Scientist: The target is the MmeI-like N-terminal domain-containing protein from Bacteria.
Target sequence: MALSWNEIRDRALTFSKEWADTSNEGADAKPFLVEFFNVFGVSRKKMASFEHRVKKLDAHDGYIDLLWKGNILIEMKSRGKSLDKAFTQAKDYLHGLKQHELPKYILVSDFETFRLHDLEEDSIVEFKLSELVQNVQHFASLLGYQKKVY
Starting binder sequence: MKKTKKEKERDKEARQLFRMIILFAPPSNKEKTKKELKRIFKSPQFKDKDFRKLLFKLGDYQMALSSGKLSKKEEKEVEKKARKVEREIRKSLK

Co-folded model of the target and the binder:
């Protein structure tokens, strides 16, 4: 079910206020991402179909927080940690995927800063959690749920 | 006006190829490679499934080379295959 843009912006504002003080990658990442996708009307049932806390290939010390194959890979870090290193780690995971499983986007975030890598345009958009309302458009076409009637 | 099934498939493959090839391309070549791919996607040759298979084969070689899992011997062999496929692609476009 697709939400109106007004509803998405309203949810984004509420979400950004609720999560303003979040800094713990491990403790907060799952509920953070569940509520983040809820901004765009992605149901908890649909969220369950994604891969969560995916173990990195050839790594013993980390997880990719969320993988929606063919769409988006998300890695969360504690506030203040390097988003450049997060992107490099996320990219290394992609070597284990099949051609059609490569995501369109890689999102890295420390709960305050969102850095969205658009792999189809080879471009980057970066914004703060407090600016999510102004940046929701970057995610809507990615998620695609408003286009289908079940 | 609605795209046909074949046009949708080609668009999807173009986006897949772009991601595969650009994400794993050497940084020094990235902008040149992007321009070439965009030209290729608009070419009449891109309508040919066999031509698109060559492009995907090149993408597979690029992913393998970037993986860090190949021996030096395997790297040289994959690089050789990648160059051969690249030449075949360039020949087809002329």
């Amino acid at each position: 079910m697709a939400l109106s843009w007004n509803e998405i912006r309203d949810r984004a504002l509420t979400f950004s206020k609720e999560w303003a003080d979040t800094s713990n990658e491990g403790a907060d990442a799952k509920p953070f991402l569940v509520e983040f996708f809820n901004v765009f009307g992605v149901s908890r049932k649909k969220m369950a179909s994604f891969e969560h806390r995916v173990k990195k290939l050839d790594a013993h010390d980390g997880y990719i927080d969320l993988l929606w194959k063919g769409n988006i890979l998300i890695e969360m870090k504690s506030r203040g940690k390097s988003l450049d290193k997060a992107f490099t780690q996320a990219k290394d995971y992609l070597h284990g995927l099949k051609q059609h499983e490569l995501p369109k986007y890689i999102l890295v975030s420390d709960f305050e800063t969102f850095r969205l890598h658009d792999l189809e345009e080879d471009s980057i958009v970066e914004f703060k959690l407090s600016e999510l309302v102004q940046n929701v458009q970057h995610f809507a076409s990615l998620l695609g749920y408003q286009k289908k009637v079940y | 006006m609605k795209k046909t099934k074949k046009e949708k498939e080609r668009d999807k493959e173009a986006r897949q190829l772009f991601r595969m090839i650009i994400l794993f391309a050497p940084p020094s070549n990235k902008e040149k490679t992007k321009k070439e791919l965009k030209r290729i996607f608009k070419s009449p040759q891109f309508k040919d499934k066999d031509f698109r298979k060559l492009l995907f084969k090149l993408g597979d070689y690029q992913m393998a080379l970037s993986s860090g899992k190949l021996s030096k011997k395997e790297e040289k062999e994959v690089e050789k295959k990648a160059r051969k496929v690249e030449r075949e692609i360039r020949k087809s476009l002329k």
Both the structures and the binding changes discussed here are computed by a model that scores predicted interfaces; none is measured. Take the Arg15Val/Phe24Leu mutant, with both substitutions in the binder's first helix. Could it give the binder a tighter predicted hold on the target?

Colleague: No, a much looser hold is predicted, so the starting design remains the current lead. There, binder Arg15 packs on target Glu120 and forms a salt bridge with it, while binder Phe24 packs on target His95. With the mutant, the model finds no dependable placement, so no new contacts can be read. Valine has no charge to pair with Glu120, which may be part of the problem. The pair cannot say how much Phe24Leu adds.

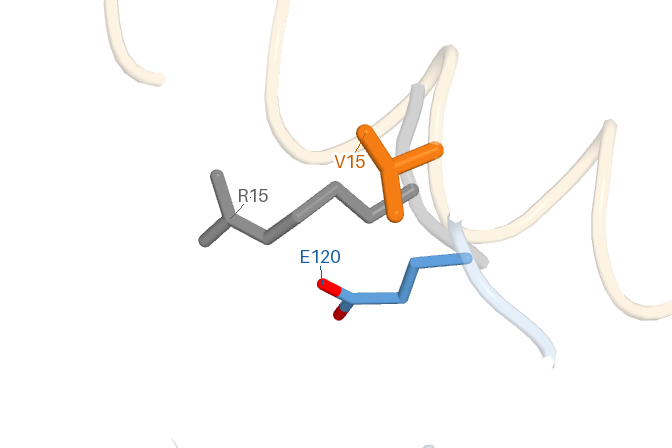
Close-up of Arg15Val near target Glu120, with the old side chain in gray, the new one in orange and the target residue in blue. These views use one predicted model apiece and draw its polar contacts as dashes; a bond that most other predictions lack is treated as absent in the text.

Scientist: Next is Lys30Ala/Lys34Gly, in the second helix. Is this mutant predicted to bind the target weaker than the current lead, or stronger?

Colleague: Weaker, most likely, and by a wide margin in the prediction. The current lead is unchanged. Both binder lysines form salt bridges with target Asp122, and Lys34 also packs on it. Alanine and glycine are small and uncharged, so a plausible reason is that Asp122 loses both positive partners at once. The predicted complex is too uncertain to show what replaces them.

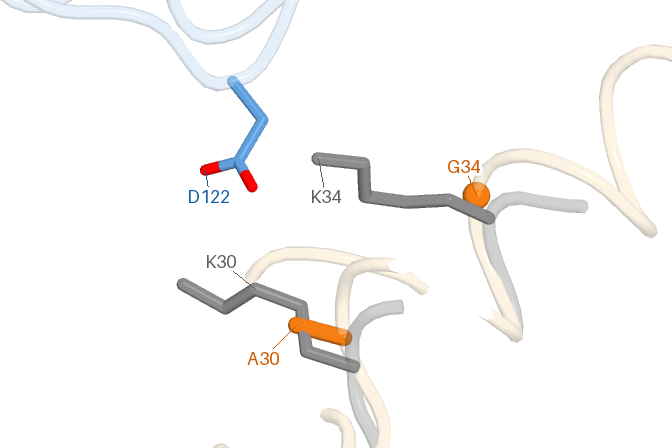
Close-up of Lys30Ala/Lys34Gly near target Asp122, with the mutant laid onto the earlier design's pose.

Scientist: Now Leu23Asp/Met63Asp, which places an aspartate in the first helix and another in the third. Is this mutant predicted to bind less well than the current lead?

Colleague: Yes, the predicted binding is far weaker, and the starting design stays in front. Binder Leu23 packs on target Lys91 and Leu119, and its backbone hydrogen-bonds to Lys91. Binder Met63 packs on target Leu102. Aspartate is charged and poorly suited to replacing greasy packing against leucines, which likely hurts here. No reliable arrangement emerges for the mutant, and the two positions cannot be separated.

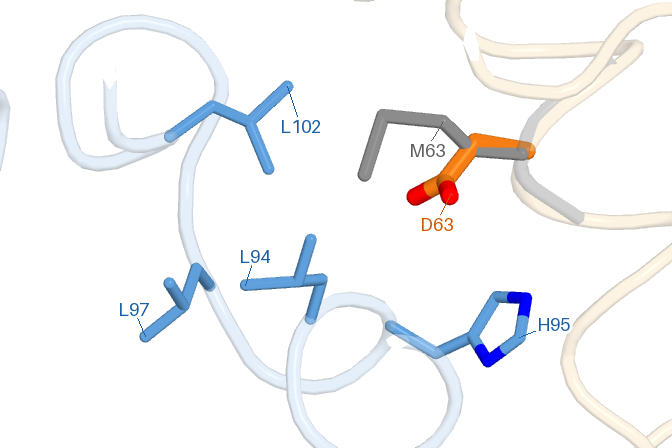
Close-up of Met63Asp near target Leu94, His95, Leu97 and Leu102, with the mutant laid onto the earlier design's pose.

Scientist: Consider Ile22Val/Phe24Glu, two substitutions close together in the first helix. Is predicted binding better after them, or not?

Colleague: Not. It's much worse in the prediction, and the current lead holds. In that lead, binder Ile22 packs on target Asp122 and Phe24 on target His95. Glutamate gives up the aromatic surface of Phe24 and adds a negative charge, a likely handicap where the old contact is packing. Ile22Val is a milder change, but this pair cannot isolate its effect, and the model gives no trustworthy contacts for either new residue.

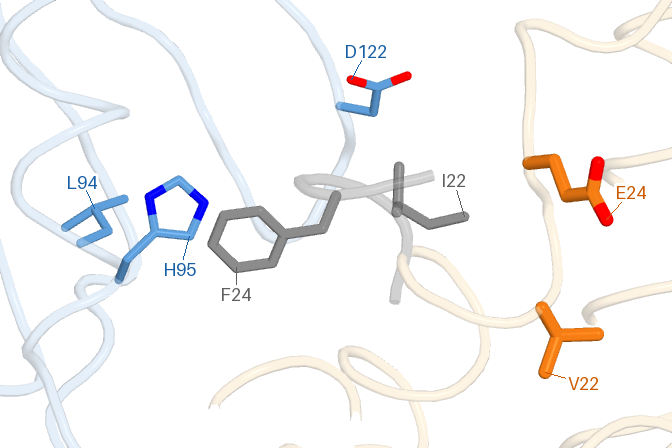
Close-up of Ile22Val/Phe24Glu near target Leu94, His95 and Asp122, with the mutant laid onto the earlier design's pose.

Scientist: Compare Phe18Trp/Leu23Asn, also in the first helix, with the current lead. Which is predicted to bind more tightly?

Colleague: The current lead is, by a large margin, so it is kept. Its Phe18 packs on target Glu120, Glu121 and Asp122, and its Leu23 on target Lys91 and Leu119. Tryptophan stays aromatic but is bulkier; asparagine is polar where leucine is greasy. The loss of apolar packing at position 23 may contribute, though the blame can't be divided. The mutant's own interface is not predicted with any confidence.

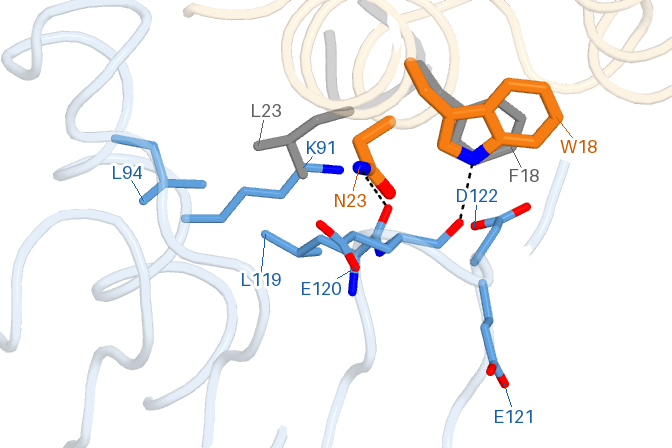
Close-up of Phe18Trp/Leu23Asn near target Lys91, Leu94, Leu119, Glu120, Glu121 and Asp122.

Scientist: What about Phe18Pro/Ser67Asp, with one substitution in the first helix and one in the third? Could it give a tighter predicted hold?

Colleague: No, the predicted hold is far looser, and the starting design carries on. Binder Phe18 packs on the acidic stretch of the target, Glu120 to Asp122, while binder Ser67 packs on target His95. Proline fits poorly inside a helix and lacks the aromatic ring, so it may disturb both the helix and its packing. Whether Ser67Asp also does harm is unclear, as the pose is unreliable.

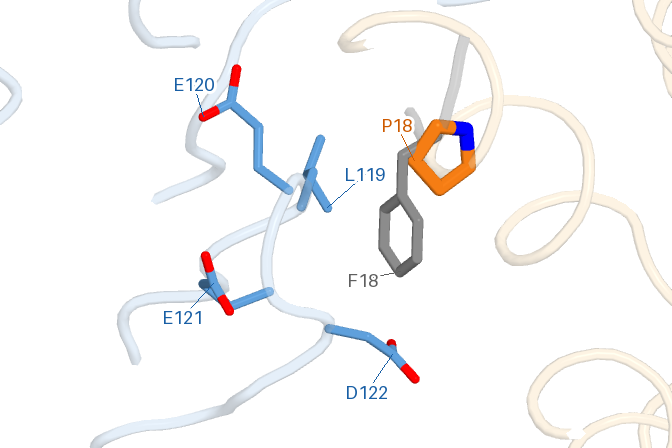
Close-up of Phe18Pro near target Leu119, Glu120, Glu121 and Asp122.

Scientist: Gln16Leu/Phe56Asn swaps a polar residue for a greasy one in the first helix and does the reverse in the third. Is it predicted to bind weaker than the current lead, or stronger?

Colleague: Weaker, most likely, with a large predicted drop; the lead does not change. This time contacts can be compared. Binder residue 16 goes from grazing target Gln99 and His100 to packing on Gln99. Binder residue 56 goes the other way: phenylalanine packs on Gln99, but asparagine only grazes it. Elsewhere, Leu23 gains packing on target Leu94, while Phe18 loses Glu121. Losing the aromatic surface at 56 may matter, but these mixed changes don't fully explain so large a fall.

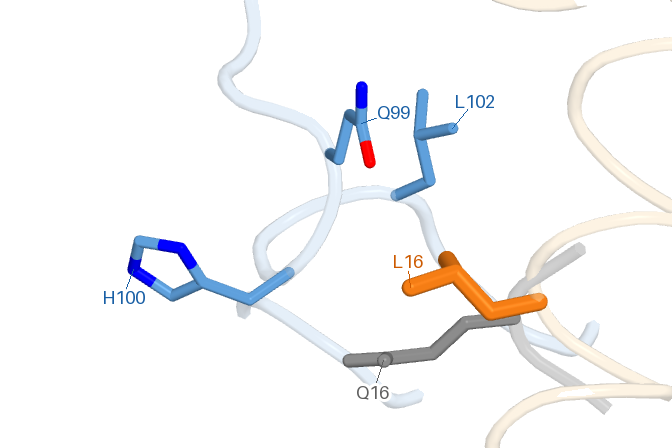
Close-up of Gln16Leu near target Gln99, His100 and Leu102.

Scientist: Arg15Val returns, now with Ser67Gln in the third helix. Is this mutant predicted to bind less well than the current lead?

Colleague: Yes, much weaker binding is predicted, and the starting design still leads. The substitution again removes the binder's Arg15 salt bridge to target Glu120. Ser67, which packs on target His95, becomes a longer polar residue. The lost charge pairing is a reasonable suspect, since Arg15Val fares badly with two different partners, but neither pair tests it alone. Once more, the model offers no firm placement.

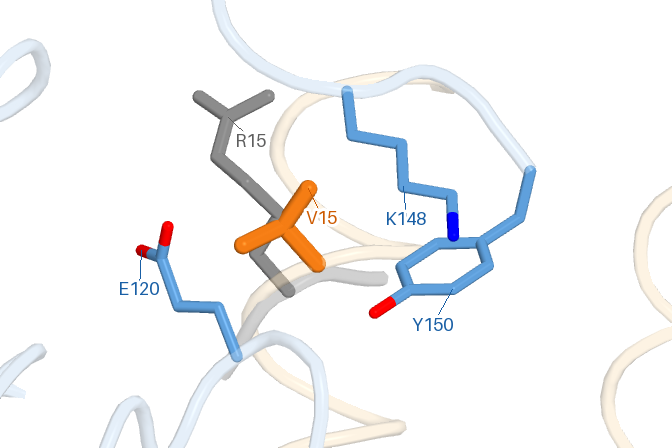
Close-up of Arg15Val near target Glu120, Lys148 and Tyr150.

Scientist: Lys30Tyr/Lys34Tyr puts two aromatic residues in the second helix. Is predicted binding better after it, or not?

Colleague: Not. It's far worse in the prediction, so the current lead stands. Both lysines make salt bridges to target Asp122 before the change. Tyrosine is large and can hydrogen-bond, but it carries no positive charge to balance the aspartate. Losing both charges together is again a likely factor. The new tyrosines have no confidently predicted contacts.

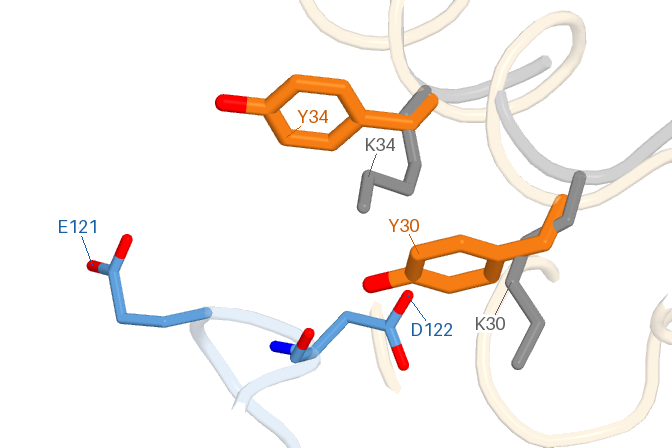
Close-up of Lys30Tyr/Lys34Tyr near target Glu121 and Asp122, with the mutant laid onto the earlier design's pose.

Scientist: Compare Phe56Ser/Lys69Asn with the current lead. Position 56 is in the third helix and 69 in a loop. Which is predicted to bind more tightly?

Colleague: The current lead, by a large margin, and it remains the starting design. Binder Phe56 packs on target Gln99; binder Lys69 only grazes target Asp58. Serine is much smaller than phenylalanine and cannot cover the same surface, which may cost contact at that patch. Lys69Asn removes a positive charge at a slight contact, but its share is unknown. The mutant's pose is too doubtful to interpret.

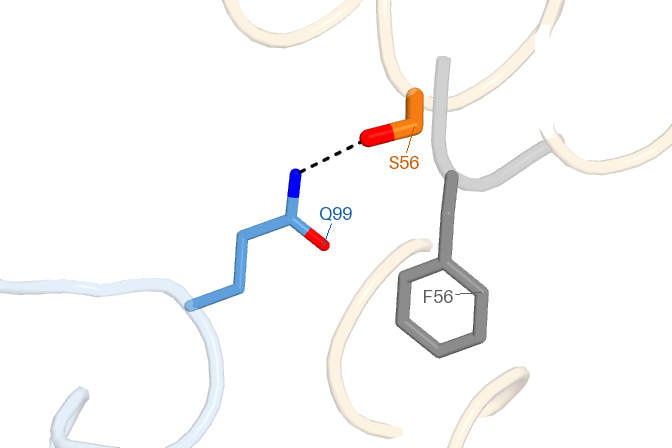
Close-up of Phe56Ser near target Gln99.

Scientist: Met20Gln/Met63Gln replaces a methionine with glutamine in both the first and third helices. Could this give the binder a tighter predicted hold?

Colleague: Yes, a tighter hold is predicted, a plain improvement, and this mutant becomes the current lead. Gln20 keeps the packing on target Gln99 and Leu102 and adds a hydrogen bond to Gln99. Gln63 trades packing on Leu102 for packing on His95, and its side chain hydrogen-bonds to the target backbone at Leu94, His95 and Leu97. Glutamine's ability to hydrogen-bond where methionine's side chain offers little is the likely benefit. Leu23 also gains packing on target Phe87 and Leu94, and Phe24 on Lys91, while Phe18 loses Glu121. The pair does not show which glutamine matters more.

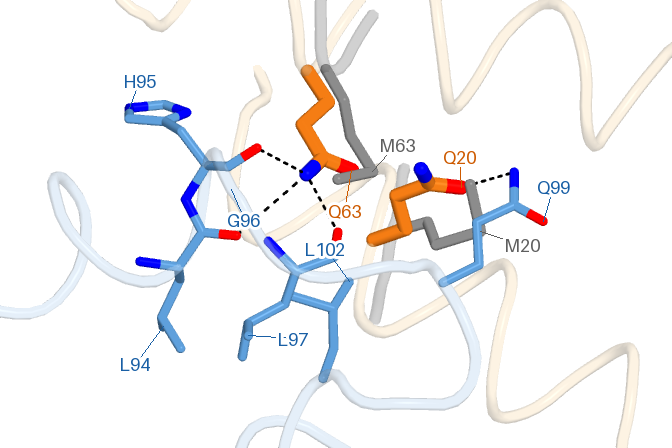
Close-up of Met20Gln/Met63Gln near target Leu94, His95, Gly96, Leu97, Gln99 and Leu102.

Scientist: With both glutamines in place, try Phe18Trp/Leu23Lys in the first helix. Is this mutant predicted to bind weaker than the current lead, or stronger?

Colleague: Weaker, most likely, and by a large margin in the prediction. The double-glutamine design stays the current lead. In it, binder Leu23 packs on target Phe87, Lys91, Leu94 and Leu119, and Phe18 packs on Glu120. A lysine at 23 brings a positive charge into a largely greasy patch that also holds the target's own Lys91, so repulsion is plausible. Phe18Trp remains untested alone, and no dependable pose is available.

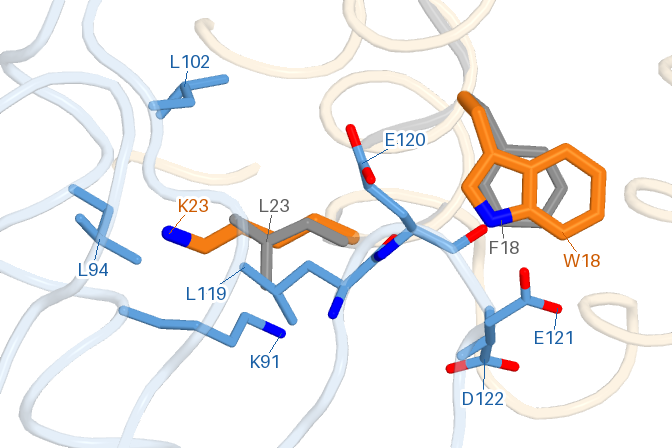
Close-up of Phe18Trp/Leu23Lys near target Lys91, Leu94, Leu102, Leu119, Glu120, Glu121 and Asp122, with the mutant laid onto the earlier design's pose.

Scientist: Ile22Val appears again, this time with Lys34Leu in the second helix. Is this mutant predicted to bind less well than the current lead?

Colleague: No; better binding is predicted, again a plain gain, and the mutant becomes the current lead. Val22 keeps its packing on target Asp122 and adds Leu119. Leu34 still packs on Asp122 but gives up Lys34's salt bridge. Lys30 can still supply a positive charge there, which may make that loss tolerable. Around the edits, Arg15 gains packing on target Tyr150, Gln16 on Gln99 and Phe18 on Glu121, while Leu23 and Phe24 lose packing on Lys91. The credit belongs to the pair.

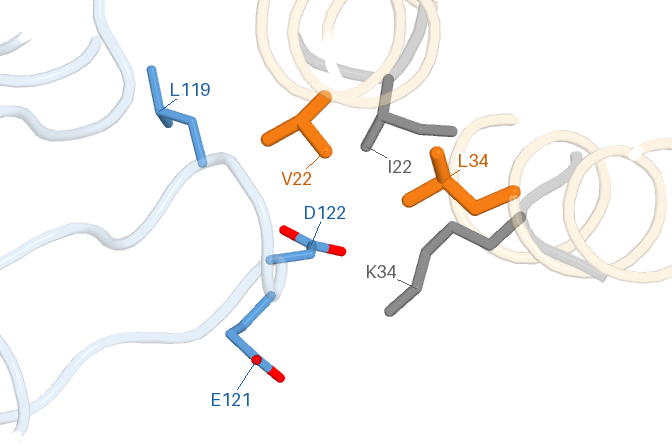
Close-up of Ile22Val/Lys34Leu near target Leu119, Glu121 and Asp122.

Scientist: Against that new lead, take Leu23Pro/Asp60Leu, in the first and third helices. Is predicted binding better, or not?

Colleague: Not. It's much worse in the prediction, and the current lead is retained. Its Leu23 packs on target Phe87, Leu94, Leu102 and Leu119, while Asp60 only grazes target Gln99. Proline is a poor fit within a helix, so it may disturb the segment that presents this packing. Asp60Leu removes a charge, with an effect that can't be separated. The predicted placement is not reliable.

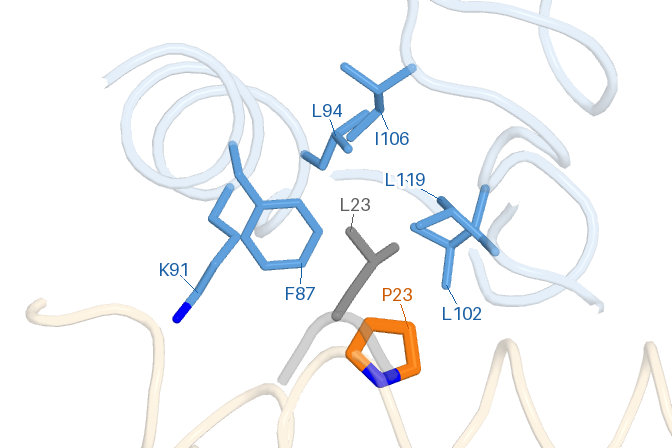
Close-up of Leu23Pro near target Phe87, Lys91, Leu94, Leu102, Ile106 and Leu119, with the mutant laid onto the earlier design's pose.

Scientist: Compare Phe18Pro/Asp60Pro, a proline in each of the same two helices, with the current lead. Which is predicted to bind more tightly?

Colleague: The current lead, by a large margin, and it stays in place. Binder Phe18 now packs on target Glu120, Glu121 and Tyr150, whereas Asp60 has only a slight contact with Gln99. Prolines in both helices may well disrupt the shape the interface depends on. No trustworthy pose shows how, and neither proline can be singled out.

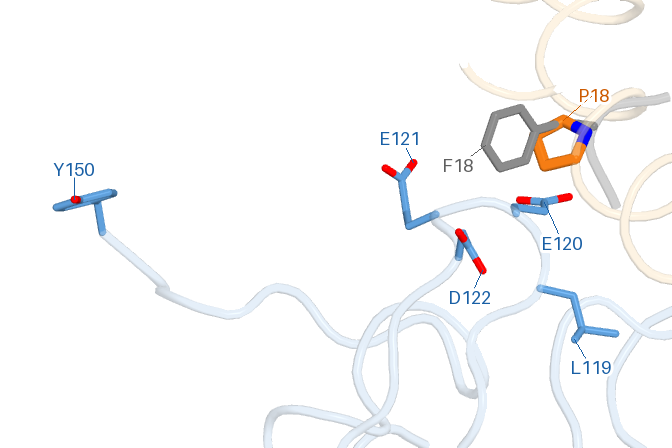
Close-up of Phe18Pro near target Leu119, Glu120, Glu121, Asp122 and Tyr150.

Scientist: Leu17Gln/Asp60Glu adds a polar residue to the first helix and lengthens an acidic one in the third. Could it give a tighter predicted hold?

Colleague: No, a far looser hold is predicted, and the current lead is unchanged. Locally, little looks wrong: Gln17 packs on target Gln99, which Leu17 only grazes, and Glu60 grazes Gln99 much as Asp60 does. The losses lie elsewhere. Arg15 no longer packs on Tyr150, nor Phe18 on Glu120 and Glu121, and Lys30 now sits near the like-charged target Lys91. Those shifts may contribute, despite new packing by Leu23 on Lys91 and Leu34 on Glu121, but why these edits cause them is unclear.

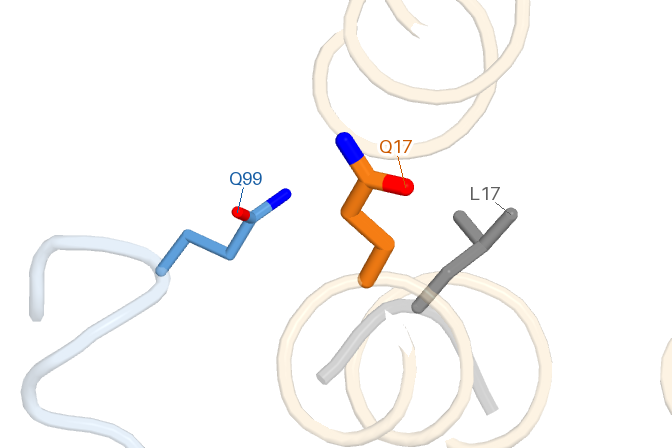
Close-up of Leu17Gln near target Gln99.

Scientist: Then there is Arg10Tyr/Gln20Arg, both in the first helix. Is this mutant predicted to bind weaker than the current lead, or stronger?

Colleague: Weaker, most likely, a plain predicted drop rather than a large one, so the current lead is kept. Position 10 has no steady target contact before or after. Arg20 keeps the hydrogen bond to target Gln99 and the packing on Gln99 and Leu102. The edited residues' contacts therefore don't explain the result. Away from them, Arg15 loses Tyr150, and Phe18 loses Glu121 and Tyr150, so lost packing at that edge may play a part.

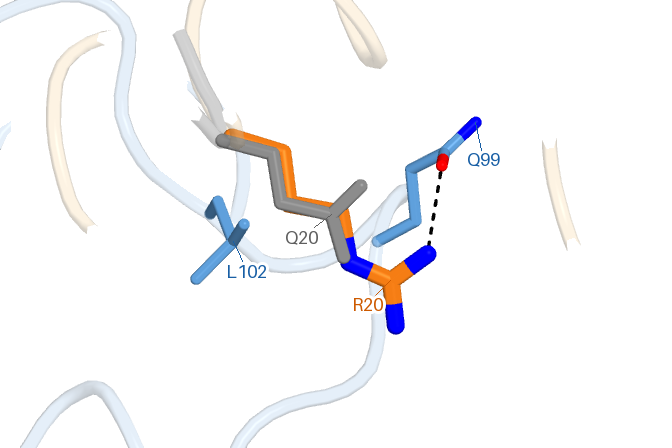
Close-up of Gln20Arg near target Gln99 and Leu102.

Scientist: Which design is best overall, then?

Colleague: The one carrying Met20Gln/Met63Gln and Ile22Val/Lys34Leu. It is predicted to bind far better than the starting design, and its interface is modelled with confidence.
Final binder sequence: MKKTKKEKERDKEARQLFRQIVLFAPPSNKEKTLKELKRIFKSPQFKDKDFRKLLFKLGDYQQALSSGKLSKKEEKEVEKKARKVEREIRKSLK

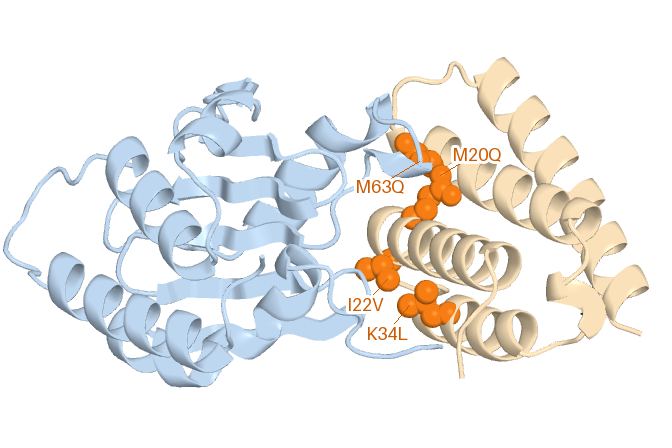
The whole final complex, with the target in pale blue, the binder in pale orange and the side chains that differ from the start as orange spheres.

Scientist: What does this target want from a binder?

Colleague: The predictions favor a first helix that does most of the work. At position 23 they favor leucine, packed among target Phe87, Leu94, Leu102 and Leu119; aspartate, asparagine, lysine and proline all fare far worse there, though always alongside another edit. Phenylalanine looks best kept at 18, against Glu120, Glu121 and Tyr150, and at 24, near Leu94, His95 and Leu102. Arginine suits 15 and 19, facing Glu120; position 19 is never varied, so its case rests on contacts alone.

Glutamine is favored at 20 and 63, where it can hydrogen-bond to Gln99 and to the target backbone near His95. Valine at 22 does well beside leucine at 34, but not beside glutamate at 24. Near Asp122, the predictions favor keeping a positive charge at 30; removing both lysines does badly, while replacing only Lys34 with leucine is tolerated in the winning pair.

In the third helix, an aromatic residue at 56 is favored over asparagine or serine for covering Gln99. Small serines at 66 and 67 fit beside His95; 66 is untested, and aspartate or glutamine at 67 appears only in losing pairs. The things to avoid are prolines within the helices, charged or polar replacements in the Leu23 patch, and loss of positive charge opposite Glu120 and Asp122. Since every mutant here combines two substitutions, these remain preferences to test one at a time.